Mutations in a minibinder against a Myxococcia rhodanese-like protein

The target is a rhodanese-like domain-containing protein from Myxococcia, and the sequence used may be a single domain of it. The binder is a 77-residue helical miniprotein.

Target sequence: MPQQCDWDISVEDLKALLDRDAKFEFIDVREEGEFAVSNLGAELVPLSTVPERITTLDPDAHIVVHCKSGGRSAHAVKIMRAHGFMNTWNVQGGMIAWIDRIDGSLPLG

Starting binder sequence: SNEEERQREIQRLLAEISAIGQVIFDLMRMRERVEEELRRSPENAAVKIAIIVTLQRMIDFLRRIRERLRERVRELQ

A model of the two together, with the target as the first chain:
Amino acid sequence: MPQQCDWDISVEDLKALLDRDAKFEFIDVREEGEFAVSNLGAELVPLSTVPERITTLDPDAHIVVHCKSGGRSAHAVKIMRAHGFMNTWNVQGGMIAWIDRIDGSLPLG
Amino acid sequence: SNEEERQREIQRLLAEISAIGQVIFDLMRMRERVEEELRRSPENAAVKIAIIVTLQRMIDFLRRIRERLRERVRELQ
Repeated sequence: MPQQCDWDISVEDLKALLDRDAKFEFIDVREEGEFAVSNLGAELVPLSTVPERITTLDPDAHIVVHCKSGGRSAHAVKIMRAHGFMNTWNVQGGMIAWIDRIDGSLPLG
Repeated sequence: SNEEERQREIQRLLAEISAIGQVIFDLMRMRERVEEELRRSPENAAVKIAIIVTLQRMIDFLRRIRERLRERVRELQ
């Protein structure tokens, strides 16, 4: 996968976090209609609402952001890091990569 | 205008917040490395503990400064 931002993690890295029940903020920046089709249990925060949501997030939190393909979430990660969220990571390839490499049973929203 | 001056101040504060956040992050990583070394080896345990305590104090101080800056941004918004 081509790099989508400076702070990408793989879907395999995300699976490892989820499998060990790691403590992190898990954010899905897709729209509600996409989320309703399938999701990974993340908090739904549509991209346009990220600036509001980050006013109540802990700036030191480990944060993982995904979307459909990694583009919107890469943008969200850049916004968040500009606001001091230095432990914020983008899931490279998003739901598409997740379905391709981790769980092919999920429909794509 | 006064709105332009306010927006410039918000951007300046956000830059300071981001810079402080980076320092906090680096200090937290340093603390984690020393904590791991302490877990692996008792050698120089007292020194390692002193380093961890010092790093934590620096982190706590910077967190207080950052929160004051975040409050200032909220006041200007």

The site spans two stretches of the target, I54 to D60 and R81 to N87, each part helix and part loop. From the starting binder's first helix, L14 rests against target H83, and F25 against target M86 and N87. From its second helix, R63 and R66 form salt bridges with target D60, while R66 and R70 lie against target P59.

All structures and binding effects described here are computed predictions, not measurements. Each candidate is made from the reference, the best design so far, and compared with it. Mutations always refer to the binder.

1. Looking at M28I/R63M/R70N, the predicted binding verdict is strongly unfavorable. The candidate cannot be placed reliably on the target. In the reference, binder M28 grazes target D60, R63 pairs with that aspartate, and R70 lies against target P59. Methionine cannot form the salt bridge, and asparagine has much less reach than arginine, but the mutations' separate effects are unknown.

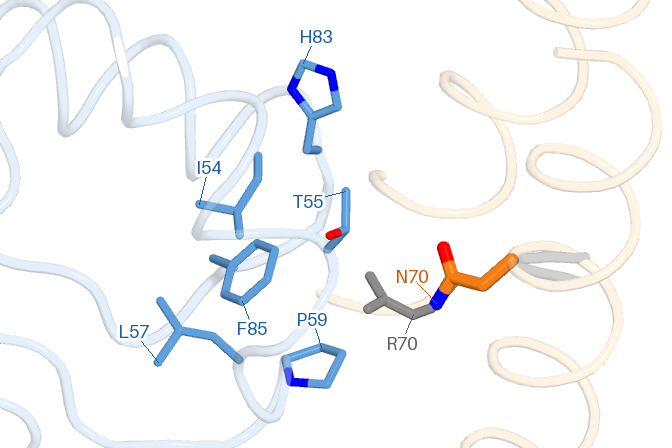
R70N, laid onto the reference pose, is shown with target I54, T55, L57, P59, H83 and F85, with the old side chain gray, the new one orange and target residues blue. In every panel, a dashed line is a polar contact in that particular model; some don't hold up in repeat predictions, and the text doesn't count them.

2. The takeaway for F25E is that predicted binding deteriorates sharply. The phenylalanine in the first helix covers target M86 and N87, and with glutamate there, no dependable complex emerges. A charged group is probably a poor replacement for a nonpolar ring beside methionine.

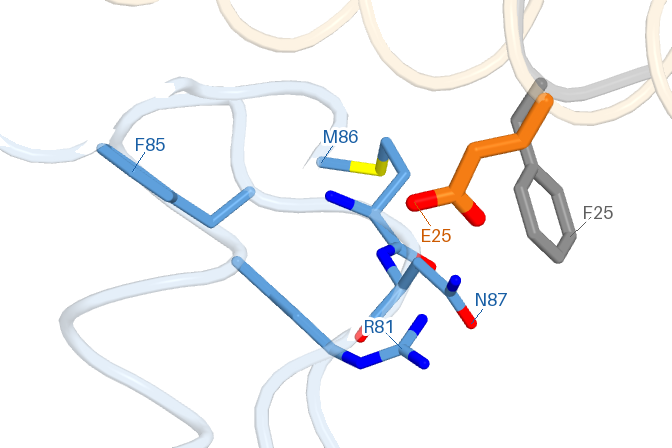
F25E, laid onto the reference pose, is shown with target R81, F85, M86 and N87.

3. The binder is changed by I24A/F25Y/R66Q, and a large impairment of binding is predicted. Its position on the target becomes uncertain. The mutations shrink a side chain that skims target D60, add a hydroxyl to the ring over target M86 and N87, and remove the charge that binder R66 offers D60. Any of these could contribute, so the starting design remains the reference.

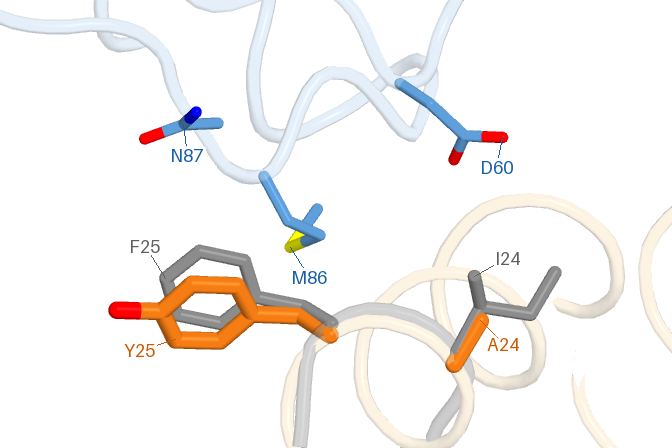
F25Y and I24A, laid onto the reference pose, are shown with target D60, M86 and N87.

4. For S18V, the predicted verdict is strongly favorable. The serine in the first helix only brushes target R81, A82, G84 and M86, whereas valine sits firmly against A82 and M86. Its small, branched hydrocarbon side chain appears to fill a nonpolar space that serine leaves partly open. S18V is carried forward in the new reference.

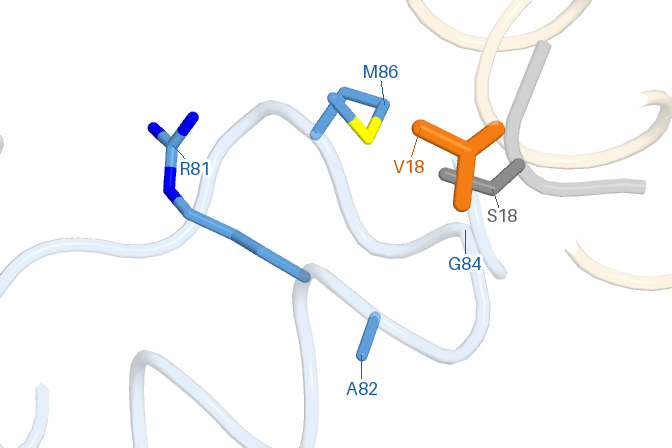
S18V is shown with target R81, A82, G84 and M86.

5. With V18Q/G21S, predicted binding deteriorates. Glutamine makes only glancing contact with the patch that valine occupies, and binder Q22 loses its contact with target M86. Serine does more than the glycine it replaces, lying against target G84 and M86 and hydrogen bonding to the G84 backbone. The lost nonpolar contact at binder position 18 probably outweighs that gain.

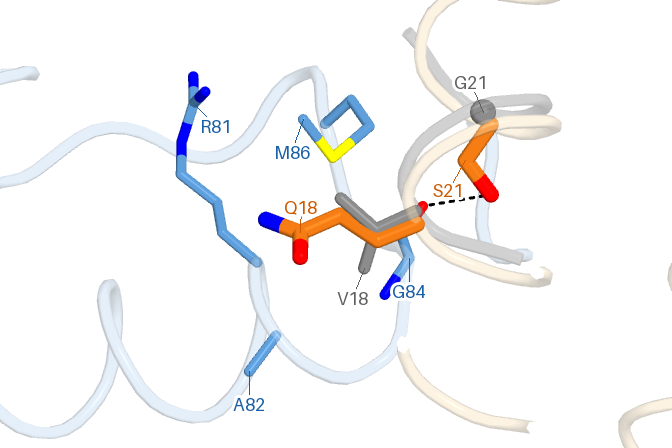
V18Q and G21S are shown with target R81, A82, G84 and M86.

6. Changing the binder by V18F brings a severe predicted impairment. Valine's fit against target A82 and M86 gives way to a complex that cannot be modelled with confidence. Nonpolar character alone is therefore insufficient here, and the ring is probably too large for the space.

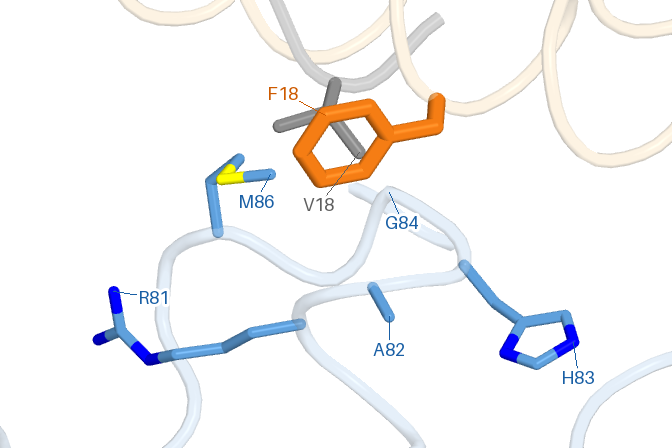
V18F is shown with target R81, A82, H83, G84 and M86.

7. Looking at R66W, the predicted verdict is strongly unfavorable. This arginine in the second helix lays its chain against target P59 and pairs its charged end with target D60. Tryptophan could in principle stack on proline, but it is bulky and uncharged, and no reliable binding arrangement is found. The salt bridge, the flexible shape or both appear to matter.

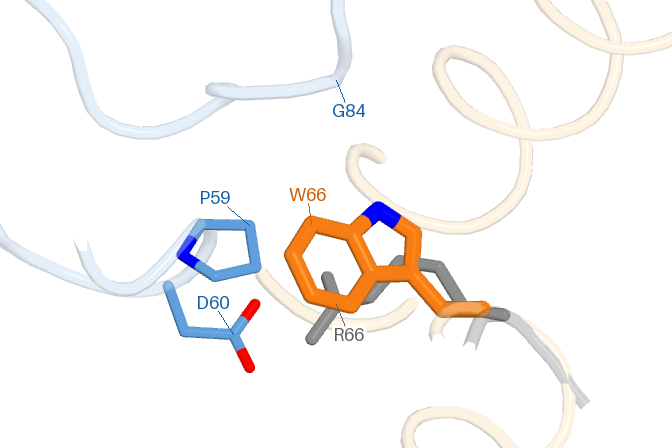
R66W, laid onto the reference pose, is shown with target P59, D60 and G84.

8. The takeaway for I17V is that predicted binding holds steady. Both side chains reach only lightly toward target H83 and G84, so removing one carbon at this edge of the first helix seems to matter little. The reference keeps I17.

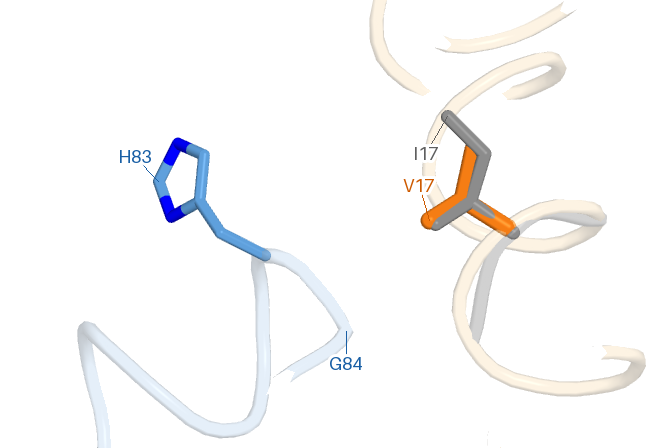
I17V is shown with target H83 and G84.

9. The binder is changed by M28Y/R63S/R66L, and a large loss of binding is predicted. No trustworthy placement is obtained. In the reference, all of these residues meet target D60, methionine through close contact and the arginines through salt bridges, with R66 also touching target P59. Leaving the aspartate without these positive partners is a plausible cause, though the bulkier tyrosine may contribute.

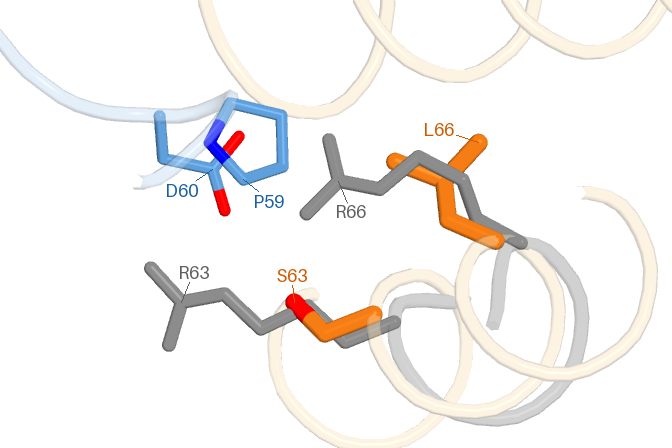
R66L and R63S, laid onto the reference pose, are shown with target P59 and D60.

10. For Q22R/M28L/R70E, the predicted verdict is strongly unfavorable, and the binding geometry is unresolved. In the reference, binder Q22 rests on target M86 and M28 on target D60, while R70 lightly contacts target L57, P59, H83 and F85. The candidate puts a charge beside M86 and reverses another near the acidic D60 loop. Either could be costly, as could the branched leucine.

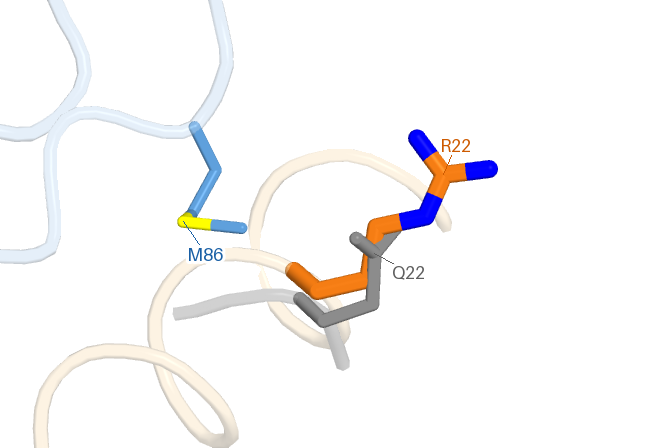
Q22R, laid onto the reference pose, is shown with target M86.

11. With V18N/F25I, predicted binding deteriorates sharply. Asparagine keeps contact with target M86 but not A82. Isoleucine retains target M86 and N87 and also reaches D60, and binder R29 gains a hydrogen bond to N87. However, binder L14 loses target H83, and Q22 loses M86. A polar residue at position 18 may loosen this part of the first helix, although F25I could share the cost.

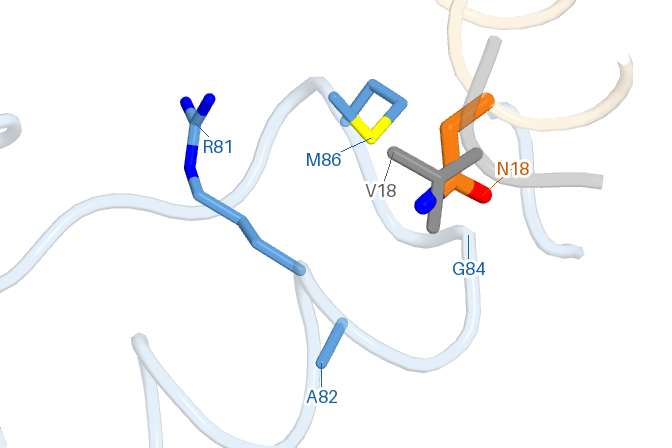
V18N is shown with target R81, A82, G84 and M86.

12. Changing the binder by I24M produces a large predicted impairment. Isoleucine only skims target D60, yet with methionine the complex is no longer modelled reliably. That faint contact does not explain the result. The longer side chain might crowd the interface or disturb the fit between the binder's helices.

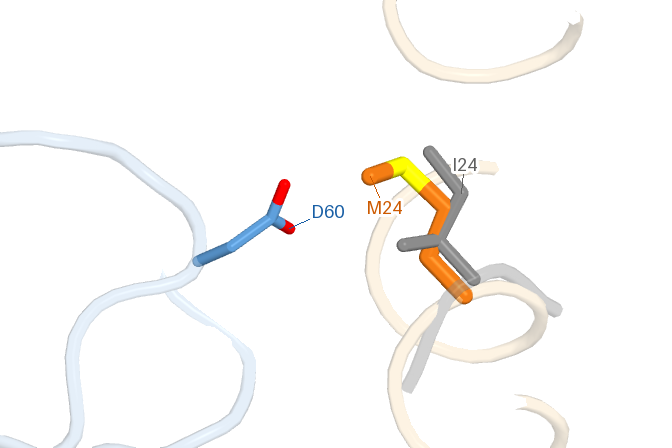
I24M, laid onto the reference pose, is shown with target D60.

13. Looking at R63W/R66M, the predicted verdict is strongly unfavorable. No dependable placement remains. Methionine might preserve some of binder R66's contact with target P59, but neither new residue can form a salt bridge to target D60. As with candidate 9, nonpolar bulk seems unable to stand in for these arginines.

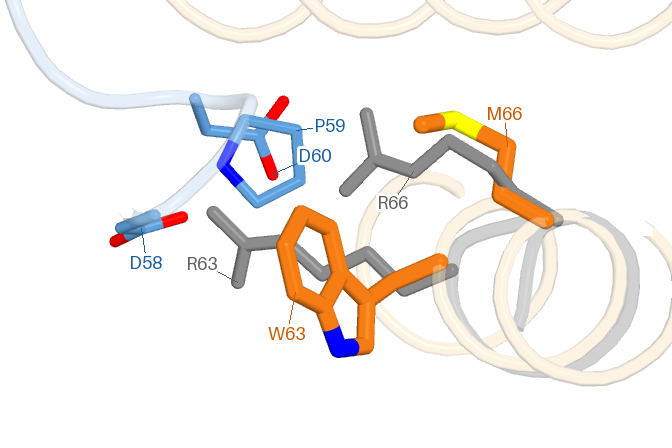
R66M and R63W, laid onto the reference pose, are shown with target D58, P59 and D60.

14. The takeaway for G21S/I24V/R74Y is that predicted binding improves. Serine again fits against target G84 and M86 and hydrogen bonds to the G84 backbone, this time with binder V18 intact. Valine keeps isoleucine's light contact with target D60. In the second helix, tyrosine rests on target T55, whereas arginine makes no lasting contact. Binder R63 also gains a salt bridge to target D58, and R70 a hydrogen bond to the target I54 backbone. The credit cannot be divided, and all three mutations enter the reference.

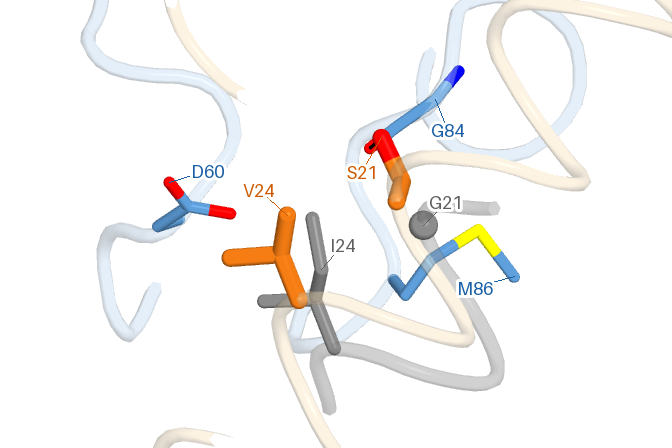
G21S and I24V are shown with target D60, G84 and M86.

15. The binder is changed by F25L/R70M, and impaired binding is predicted. Leucine contacts target M86 and N87, whereas phenylalanine in this reference contacts only N87. Methionine stays against target P59 but cannot supply arginine's hydrogen bond to the target I54 backbone, and binder R63 loses its pairing with target D58. These polar losses are the likelier cause.

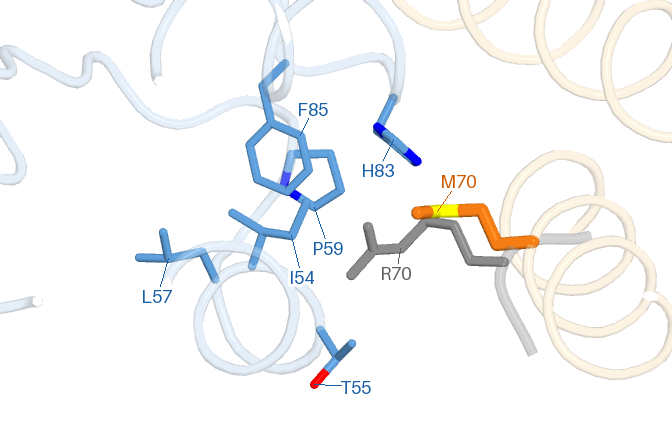
R70M is shown with target I54, T55, L57, P59, H83 and F85.

16. For L14N/I17L, the predicted verdict is unfavorable. Binder L14 lies against target H83 and I17 brushes H83 and G84, but neither replacement holds a contact. Binder V18 also loses target A82, and S21 and R70 lose their hydrogen bonds to the target backbone, although F25 regains target M86. The shorter-reaching, polar asparagine may release this end of the helix, but its effect is not isolated.

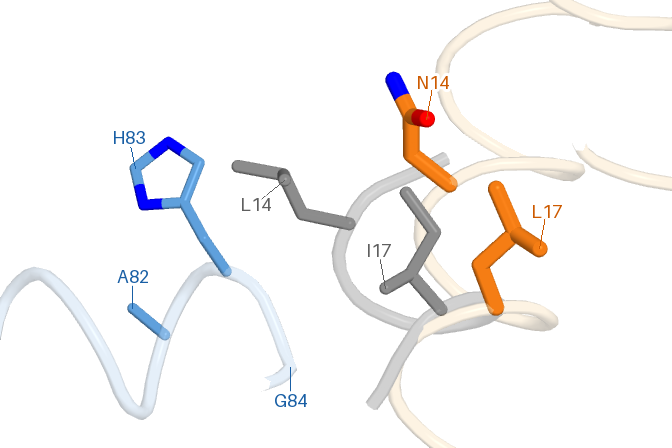
L14N and I17L are shown with target A82, H83 and G84.

17. With R70Q/Y74E, predicted binding deteriorates sharply. Glutamine loses the hydrogen bond to the target I54 backbone and only grazes P59, while glutamate gives up tyrosine's contact with target T55. Binder F25 picks up target M86, apparently too little to compensate. This end of the second helix seems to benefit from arginine's reach and tyrosine's broad ring.

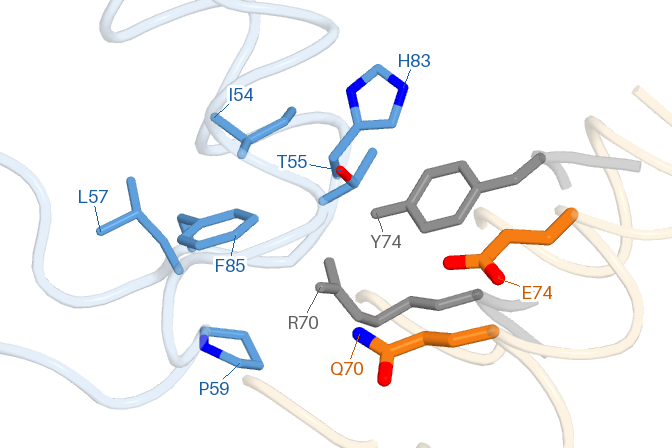
R70Q and Y74E are shown with target I54, T55, L57, P59, H83 and F85.

18. Changing the binder by F25L/E67A brings a predicted enhancement. Leucine again adds target M86 to the N87 contact, now with binder R70 retained. Neither glutamate nor alanine at position 67 holds a target contact. Alanine could help indirectly, by favoring the helix or removing a negative charge from a binder facing target D60. The two effects are not separated, and both mutations are carried forward.

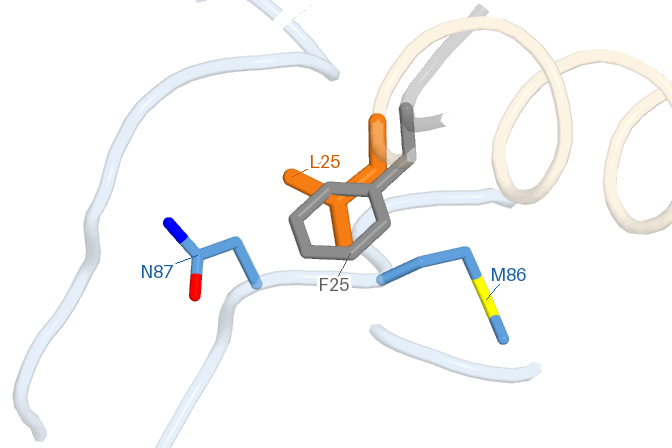
F25L is shown with target M86 and N87.

19. Looking at R29V/R66A, the predicted verdict is strongly unfavorable. The candidate cannot be positioned with confidence. Binder R29 only brushes target N87, whereas R66 supplies both a contact with target P59 and a salt bridge to D60. Alanine is too short and lacks the charge for that role, making R66A the likelier cause, in line with every other replacement of R66.

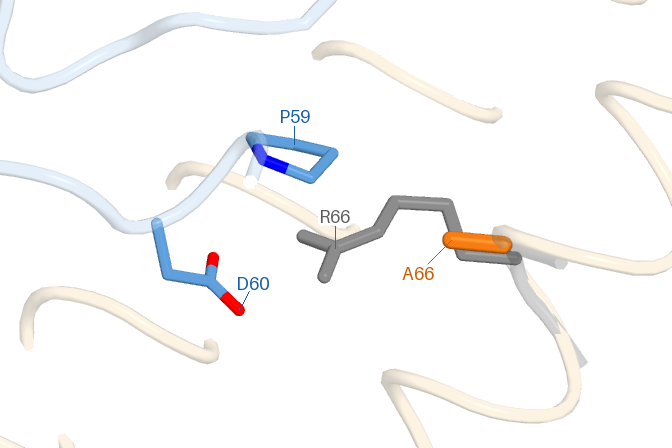
R66A, laid onto the reference pose, is shown with target P59 and D60.

The best design overall is candidate 18, which carries S18V/G21S/I24V/F25L/E67A/R74Y. Its interface is modelled with confidence, and it is predicted to bind far better than the starting design.

Final binder sequence: SNEEERQREIQRLLAEIVAISQVVLDLMRMRERVEEELRRSPENAAVKIAIIVTLQRMIDFLRRIRARLRERVYELQ

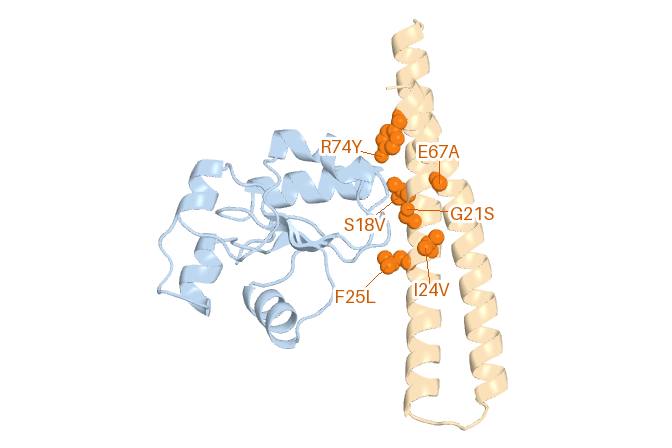
The whole final complex is shown with the target pale blue, the binder pale orange and side chains that differ from the start as orange spheres.

Along the binder's first helix, the predictions favor closely fitted, mostly nonpolar side chains. The clearest case is valine at position 18, against target A82 and M86, where the polar and aromatic alternatives fare worse. The best design also has L14 against target H83, a small hydrogen-bonding serine at 21 for the target G84 backbone, and leucine at 25 over target M86 and N87. Binder V24 and M28 lie against target D60. Apart from V18, the support for these residues comes from combined mutations.

Along the second helix, the predictions favor arginines: R63 and R66 to pair with target D60, and R70 to reach the target I54 backbone, with R66 and R70 also covering target P59. Every candidate that replaces one of them is predicted to bind less well, though only R66 is tested alone. An aromatic residue at 74 extends the interface to target T55. The changes to avoid are a large ring or polar group at binder position 18, methionine at 24, a negative charge at 25, and removal of the positive charges facing target D60.